The starting design was a 74-residue helical minibinder, modelled against a DUF484 family protein from Alphaproteobacteria. It sat with its first and third helices laid along a helical face of the target.

Target sequence: MLTKKINKKQVEEFLLRNPDFFCESPKILSKLNFPVETGKKNENVISFKDWMINNLKLQKEEIVSNAKHNYFTQQKIHTAVINILEKKTKKNFFSYLNKELPNFFDLSVVNLISSNQKMCKDFDLIYLKSENLIRIYNSKNFLLMDAYDNKLGIFEEKKIYSNAIFSIDENCISEQVLLFFGSKDNRFITNRAYDLIFFLSKIIEQKLKEI

Starting binder sequence: GIKDQVKKIMRIFDFLWEKLLNGGPSDAEHLYRYFVRLLSSSSSSSPIIKLVIDYFLSQFRRFFYYFFNGRDFR

Folding the sequences together gives this model.
């Protein structure tokens, strides 16, 4: 006959469903051990109230720390959006994208890939024939993120571990153009940067349509 | 212009973050719900403004998911 085991998650779920459990069973609290910091000499004196206050402090401290990091990141993104909006010519806009934006977000490369030879020459974009562009990415308005595959040999000297690719709406620039982001780390494999890169891609797409 | 509108929206989000850091999550939640209505009603005229509003609201909303112990703001 097998003894049924109760795991940690089942206990947590039960207590959450029964918030009055300890009010109905007050004697259990006196028999429980509550966590104390390792190495402190007064660990046996901490009350349940003090334990709860400390745990709430730690949770609050984590939330505040995450909020500060998110706030700092949002300020950085705000600066990039303003810089993009301030560019008044295609030349200055493309130059900002491929020369300044990578360093600002600690990326190896940001550029456009096009089958228009004149545009690529005029604005220092990456040239690929139409058939090779389709092989890389053929979906509209979606962000493809994956490990970098250098089969096409586009970035010979750059260290790229992962990449993000966004297909610019043909209505914005009248031909198929890919927006490429390359990173030295794994940020595009783990999807950590999806929201940011998708947002930047849409801002860049809209700017291309308006400039 | 559009640059000025983007700056105004960013100042609203700076205010929300300041209230969260200094005033606490309850104060920030009330202001967040107010600004969701205000910004949504004013965002229909420009694609860039809509993109900016949607992105920053979604990032702030994700924070509230963890604060409310797994509640999904979607």
């Amino acid at each position: 006959m097998l003894t049924k085991k109760i795991n940690k998650k089942q206990v947590e779920e039960f207590l959450l469903r029964n918030p009055d459990f300890f009010c109905e069973s007050p004697k259990i609290l006196s028999k429980l051990n509550f966590p104390v910091e390792t190495g402190k000499k007064n660990e046996n004196v901490i009350s349940f109230k003090d334990w709860m206050i400390n745990n709430l402090k730690l949770q609050k401290e984590e939330i505040v720390s995450n909020a500060k990091h998110n706030y700092f990141t949002q300020q950085k993104i705000h600066t990039a959006v303003i810089n993009i909006l301030e560019k008044k010519t295609k030349k200055n806009f493309f130059s900002y994208l491929n020369k300044e934006l990578p360093n600002f977000f600690d990326l190896s490369v940001v550029n456009l890939i096009s089958s228009n030879q004149k545009m690529c020459k005029d604005f220092d974009l990456i040239y690929l024939k139409s058939e090779n562009l389709i092989r890389i990415y053929n979906s509209k308005n979606f962000l493809l993120m994956d490990a970098y595959d250098n089969k096409l040999g586009i970035f010979e000297e750059k260290k790229i571990y992962s990449n993000a690719i966004f297909s610019i709406d043909e209505n914005c620039i009248s031909e198929q153009v890919l927006l490429f982001f390359g990173s030295k780390d794994n940020r595009f494999i783990t999807n950590r940067a999806y929201d940011l890169i998708f947002f930047l891609s849409k801002i860049i797409e809209q700017k291309l349509k308006e400039i | 212009g559009i640059k000025d509108q983007v700056k105004k929206i960013m100042r609203i989000f700076d205010f929300l973050w300041e209230k969260l850091l200094n005033g606490g999550p309850s104060d920030a939640e009330h202001l967040y719900r107010y600004f969701v209505r205000l910004l949504s009603s004013s965002s229909s005229s420009s694609p860039i403004i809509k993109l900016v509003i949607d992105y920053f609201l979604s990032q702030f909303r994700r924070f509230f998911y963890y604060f409310f112990n797994g509640r999904d703001f979607r």

The structures were computed and each change in binding was predicted, with none of it confirmed by measurement.

Along the binder's first helix, Ile2, Lys3, Val6 and Lys7 gathered around the target's Ile82, Leu85 and Glu86, while Met10, Asp14 and Trp17 followed the same target helix back towards Ala67. On the binder's third helix, Leu51, Val52 and Tyr55 covered a largely hydrophobic patch around the target's Phe199, and Arg62 formed a salt bridge with the target's Asp195. Each new design was compared with the best one so far, the parent.

The first substitution, Pro47Gln, came out level with the parent in the prediction. Near the start of the binder's third helix, proline had rested against the target's Gln206, and glutamine did the same. Its amide could in principle have made a hydrogen bond, but no new interaction appeared, and proline stayed.

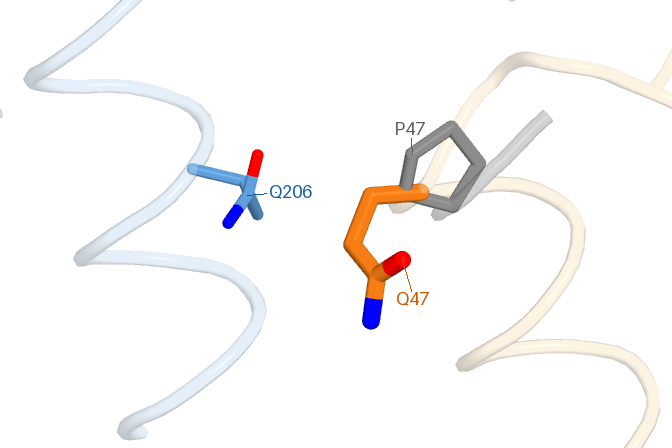
Pro47Gln beside the target's Gln206, with the old side chain in gray, the new one in orange and the target in blue. Each close-up shows one of several predicted models, with close polar atoms joined by dashes; a bond that most other predictions lack is treated as absent in the text.

Arg62Lys, farther along that helix, also made no real difference to the prediction. Lysine preserved the salt bridge to the target's Asp195, suggesting that either positive side chain could serve. The binder's Asp14 picked up a hydrogen bond to the target's Gln75, with no overall gain, so the parent was unchanged.

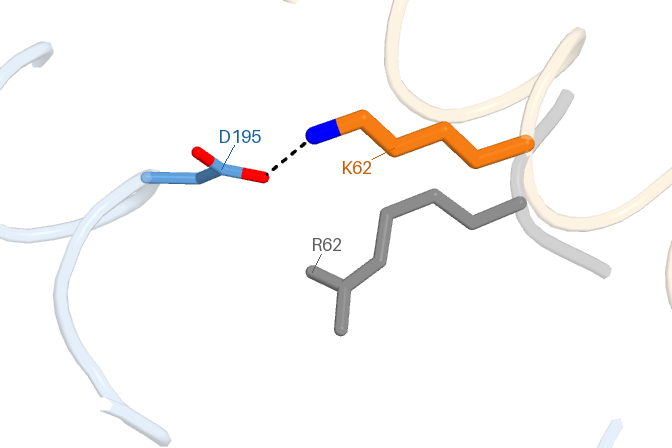
Arg62Lys and the target's Asp195.

With Lys3Leu, in the first helix, the design came out ahead in the prediction. Lysine had lain against the target's Ile82 and Glu86 and formed a salt bridge with the glutamate. Leucine gave up the bridge but kept both neighbours. An exposed ion pair is often worth little, because water competes for both charges, and leucine may simply have suited Ile82 better.

Other contacts shifted too. The binder's Met10 reached the target's Val81 and Ile82, and Asp14 exchanged its contact with the target's Tyr71 for a hydrogen bond to His78, while the binder's Ile2 and Val6 lost touch with Leu85 and Ile82 respectively. This design became the parent.

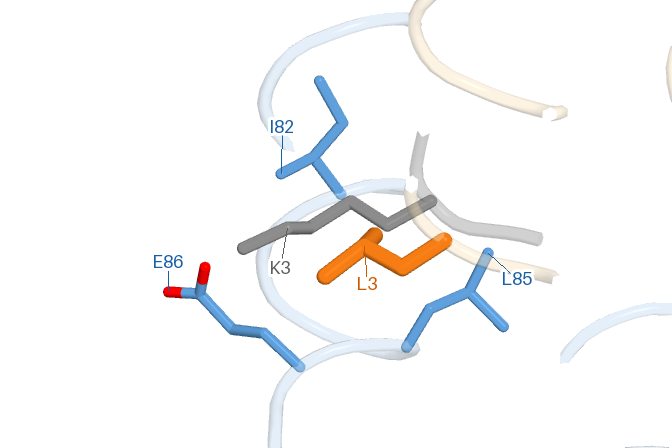
Lys3Leu with the target's Ile82, Leu85 and Glu86.

Ile48Val finished even with that new parent in the prediction. Valine is one carbon shorter, yet from the third helix it still met the target's Leu85 and Gln206. Apparently the smaller branched side chain was enough here, but it offered no advantage and was not kept.

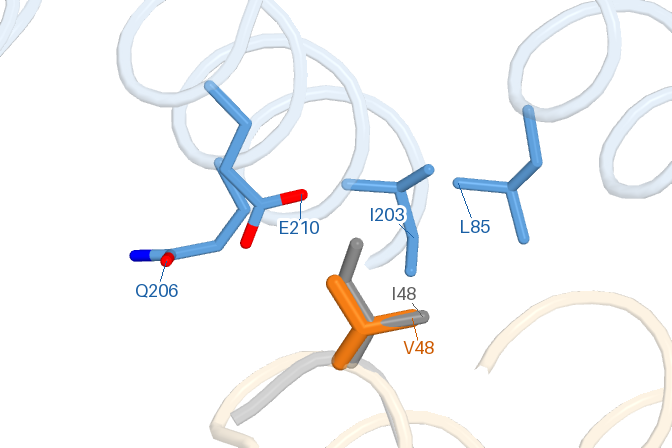
Ile48Val among the target's Leu85, Ile203, Gln206 and Glu210.

Tyr55Val came out far behind in the prediction. From the middle of the third helix, tyrosine had spanned the target's Ile77, Asp195, Leu196 and Phe199, whereas valine reached only Phe199. The binder's Trp17 and Phe56 also lost contact with the target's Gln74, and Asp14 lost its bond to His78. New contacts from the binder's Phe13 and Leu51 did not compensate. The likely reading is that a large ring was needed to fill the space between two target helices, and tyrosine was retained.

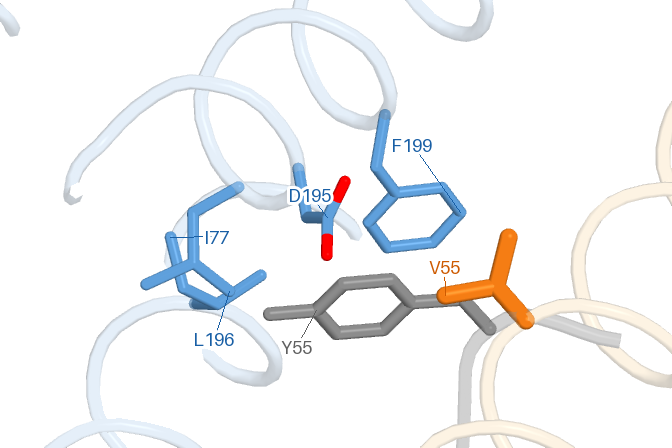
Tyr55Val facing the target's Ile77, Asp195, Leu196 and Phe199.

The prediction put Phe67Ile neither ahead nor behind. At the far end of the third helix, phenylalanine had leaned on the target's Ile63, which isoleucine only grazed. Meanwhile the binder's Leu51 gained contact with the target's Phe199. Either the peripheral contact mattered little or the two changes offset each other. The parent stood.

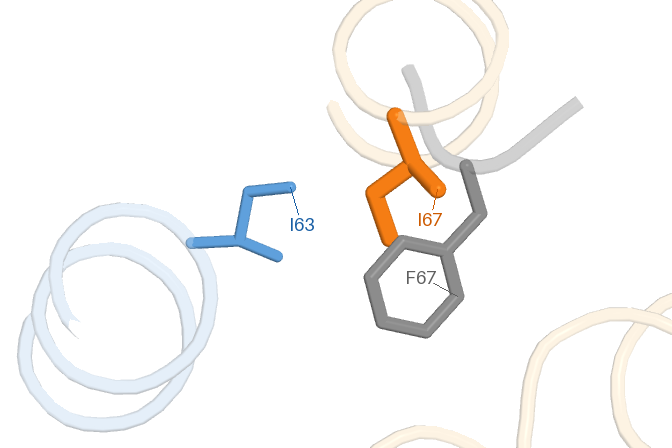
Phe67Ile next to the target's Ile63.

Next door, Tyr66His came out ahead in the prediction. Tyrosine had only brushed the target's Ile63, and histidine had no lasting contact with the target at all. The gains lay elsewhere, with the binder's Asp14 meeting the target's Tyr71, Leu51 meeting Phe199, and Phe67 meeting Asn66. A smaller, more polar ring at the rim may have let the helices settle differently, though the residue's own contacts did not explain the result. His66 joined Leu3 in the new parent.

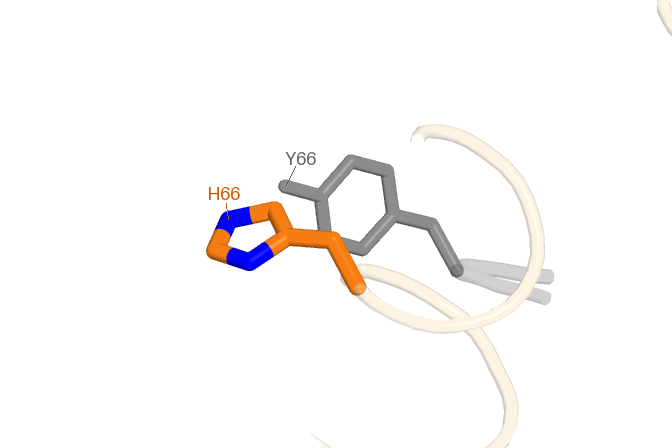
Tyr66His, with no target residue near enough to be drawn.

Met10Phe, in the first helix, left the prediction about where it was. Methionine had lain across the target's His78, Val81 and Ile82, and the ring kept these partners while extending to Phe199. The binder's Phe13 and Ile48 gained contacts as well, but Asp14, Trp17 and Glu18 gave up interactions around the target's Asn70 and Tyr71. The extra bulk seemed to trade contact in one place for contact in another, and methionine remained.

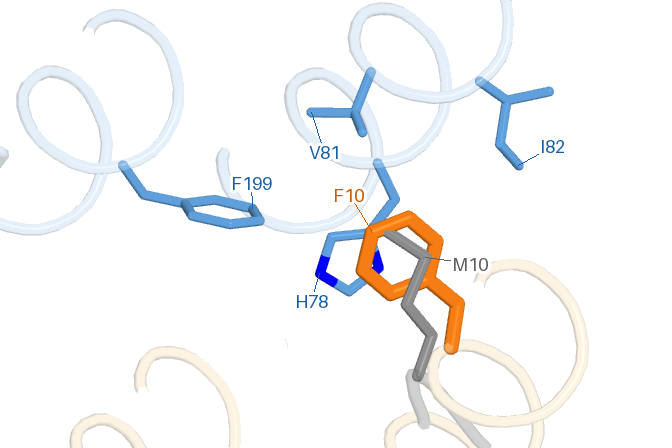
Met10Phe with the target's His78, Val81, Ile82 and Phe199.

Trp17Phe fell behind the parent in the prediction. Tryptophan, on the first helix, had covered the target's Ala67, Asn70 and Tyr71 and made a hydrogen bond to Gln74. Phenylalanine, smaller and lacking the indole NH, held on to Tyr71 alone. The binder's Phe63 and Phe67 also drew away from the target's Asn66, and Leu51 from Phe199. Aromatic character alone seemed insufficient, although this substitution could not separate the value of tryptophan's breadth from that of its hydrogen bond.

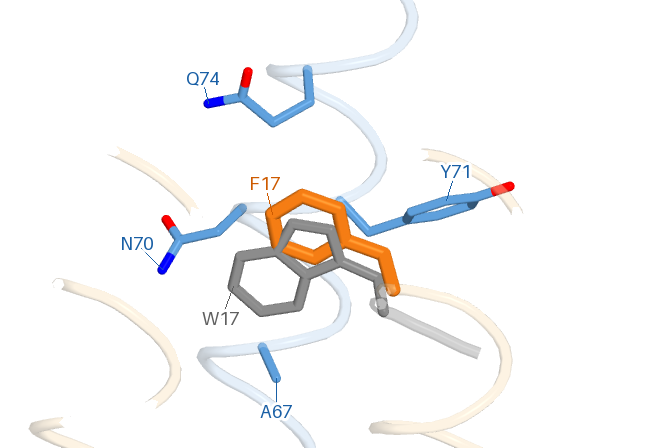
Trp17Phe against the target's Ala67, Asn70, Tyr71 and Gln74.

Tyr55His likewise came out behind in the prediction. Histidine kept the contact with the target's Phe199 and added a hydrogen bond to Gln74, but it no longer reached Ile77, Asp195 or Leu196. Contacts elsewhere were reshuffled, including the loss of the binder's Leu51 from Phe199. Histidine and valine had thus surrendered the same partners, which pointed to tyrosine's reach and broad surface as the useful properties. The new hydrogen bond did not make up for them.

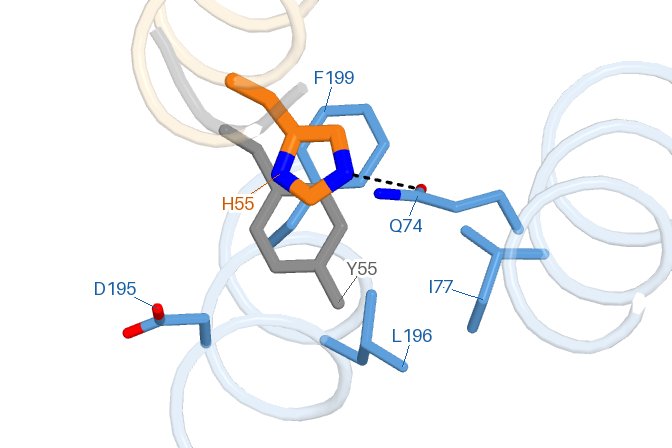
Tyr55His among the target's Gln74, Ile77, Asp195, Leu196 and Phe199.

For Glu18Pro, the prediction placed the design behind the parent. Glutamate had rested on the target's Tyr71 and hydrogen-bonded to it, while proline made no persistent contact. Proline also lacks the backbone NH that a helix relies on, so it may have distorted the first helix. In keeping with that, the binder's Trp17 lost the target's Ala67 and Asn70, and Asp14 lost Tyr71. Gains elsewhere, including a salt bridge from the binder's Lys7 to the target's Glu86, were not enough.

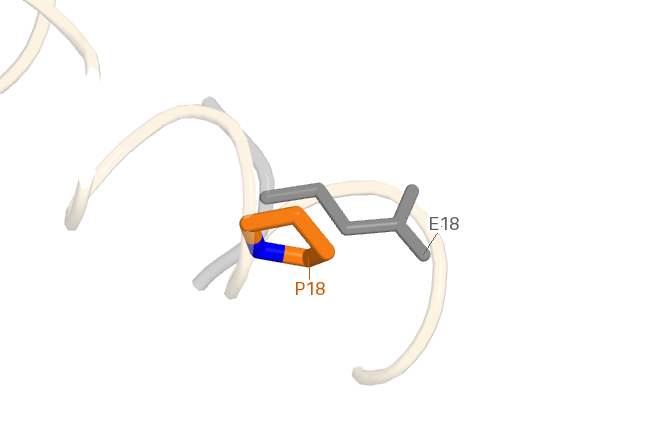
Glu18Pro, with the old binder laid onto the new pose and no target residue close enough to show.

Tyr32Arg, in the binder's second helix, came out behind in the prediction as well. Neither side chain had a sustained contact with the target, and the only interface loss was the hydrogen bond from the binder's Glu18 to the target's Tyr71. That bond had also vanished with Met10Phe at no net cost, so the contacts gave no clear explanation. Tyrosine may have helped support the binder's own fold, and it was kept.

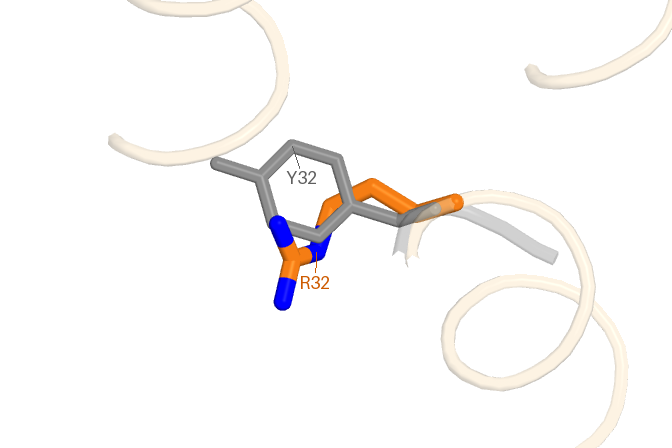
Tyr32Arg, which has no target residue within drawing distance.

Arg62Lys returned, now on the parent carrying Leu3 and His66, and again drew level in the prediction. The salt bridge with the target's Asp195 survived, and nothing else changed at the interface. The two positive side chains therefore looked interchangeable in both backgrounds, and arginine stayed.

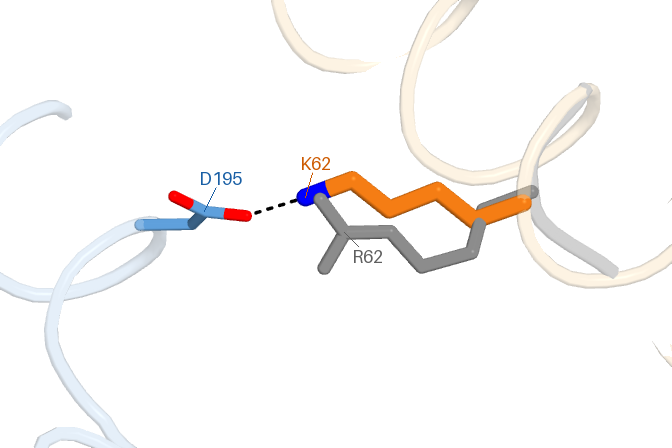
Arg62Lys opposite the target's Asp195.

Leu3Phe trailed the parent in the prediction. The ring touched the target's Ile82 and Glu86, just as leucine had, and the distant bond between the binder's Glu18 and the target's Tyr71 dropped out. Those contacts hardly accounted for the result. Since leucine had now outdone both lysine and phenylalanine, the site appeared to prefer a moderately sized aliphatic side chain to either a charge or a rigid ring.

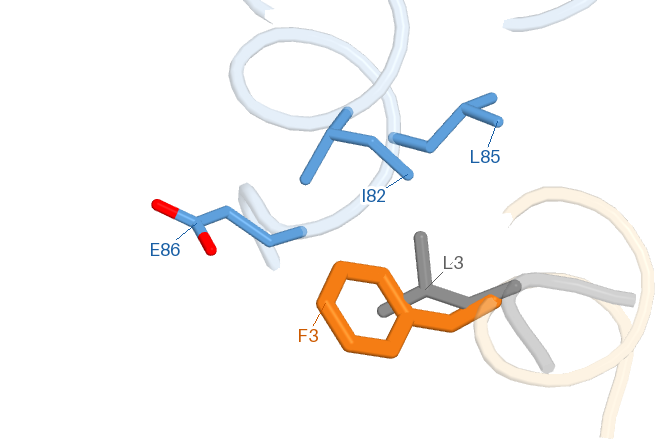
Leu3Phe with the target's Ile82, Leu85 and Glu86.

The design with Asp14Leu came out behind in the prediction. In the middle of the first helix, aspartate had touched the target's Tyr71 and hydrogen-bonded to Gln74. Leucine spread over Tyr71, Gln74, Gln75 and His78, but could not make that bond. The binder's Gln59 gained a hydrogen bond to the target's Asp195, while Trp17, Leu51 and Tyr55 lost Ala67, Phe199 and Leu196 respectively. Covering polar groups without giving them partners probably carried a cost, and aspartate was retained.

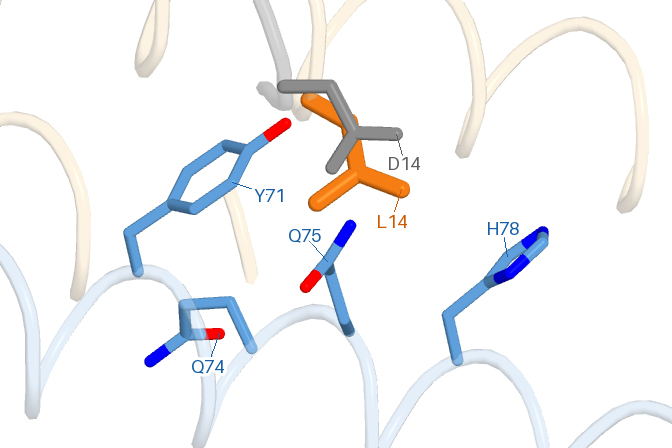
Asp14Leu facing the target's Tyr71, Gln74, Gln75 and His78.

Met10Arg ended on a par with the parent in the prediction. Arginine stayed against the target's His78 but left Val81 and Ile82, forming hydrogen bonds to Thr79 and the backbone of Gln75 instead. Elsewhere, the binder's Gln59 met the target's Gln74, and Phe67 lost Ile63. Position 10 seemed to lie between hydrophobic and polar surfaces, where a long side chain could use either. With no advantage to arginine, methionine was carried forward.

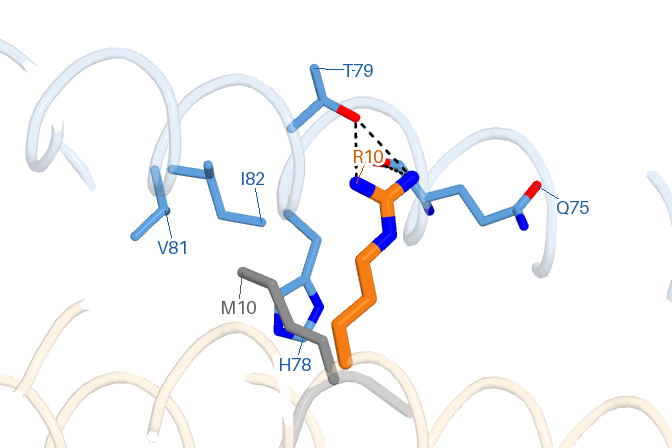
Met10Arg with the target's Gln75, His78, Thr79, Val81 and Ile82.

With Leu21Phe, the design slipped behind in the prediction. Near the end of the first helix, leucine had sat against the target's Ala67 and Lys68, and phenylalanine added Tyr71. However, the binder's Glu18 lost its bond to that tyrosine, and Leu51 and Phe67 lost the target's Phe199 and Asn66. The larger ring may have crowded this end of the interface, so leucine stayed.

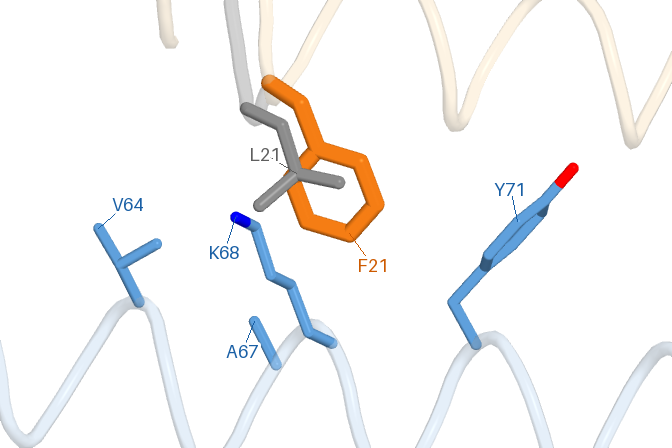
Leu21Phe near the target's Val64, Ala67, Lys68 and Tyr71.

The best design overall was therefore the one carrying Lys3Leu and Tyr66His. It came out far ahead of the starting design in the prediction, with a confidently modelled interface.

Final binder sequence: GILDQVKKIMRIFDFLWEKLLNGGPSDAEHLYRYFVRLLSSSSSSSPIIKLVIDYFLSQFRRFFYHFFNGRDFR

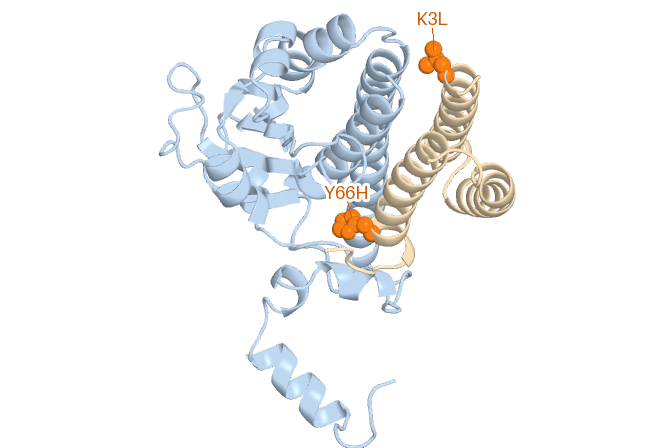
The final complex, with the target in pale blue, the binder in pale orange, and the substituted Leu3 and His66 side chains as orange spheres.

For this target, the predictions favored two large aromatic anchors on the binder: Tyr55, spanning the target's Ile77, Leu196 and Phe199, and Trp17, covering Ala67, Asn70 and Tyr71 while bonding to Gln74. They favored leucine at binder positions 3 and 21, beside the target's Ile82 and Ala67 respectively, and polar Asp14 and Glu18 facing Gln74 and Tyr71. Either positive side chain served at binder position 62, opposite the target's Asp195. Positions 10, 47, 48 and 67 tolerated the alternatives tried, and histidine was preferred to tyrosine at the rim position 66.

The predictions argued against shrinking either anchor, enlarging Leu3 or Leu21 to phenylalanine, making position 14 hydrophobic, putting proline at 18, or replacing Tyr32 with arginine. On the whole, they favored side chains matched in size and polarity to their patch of the target over ones that merely touched more of it.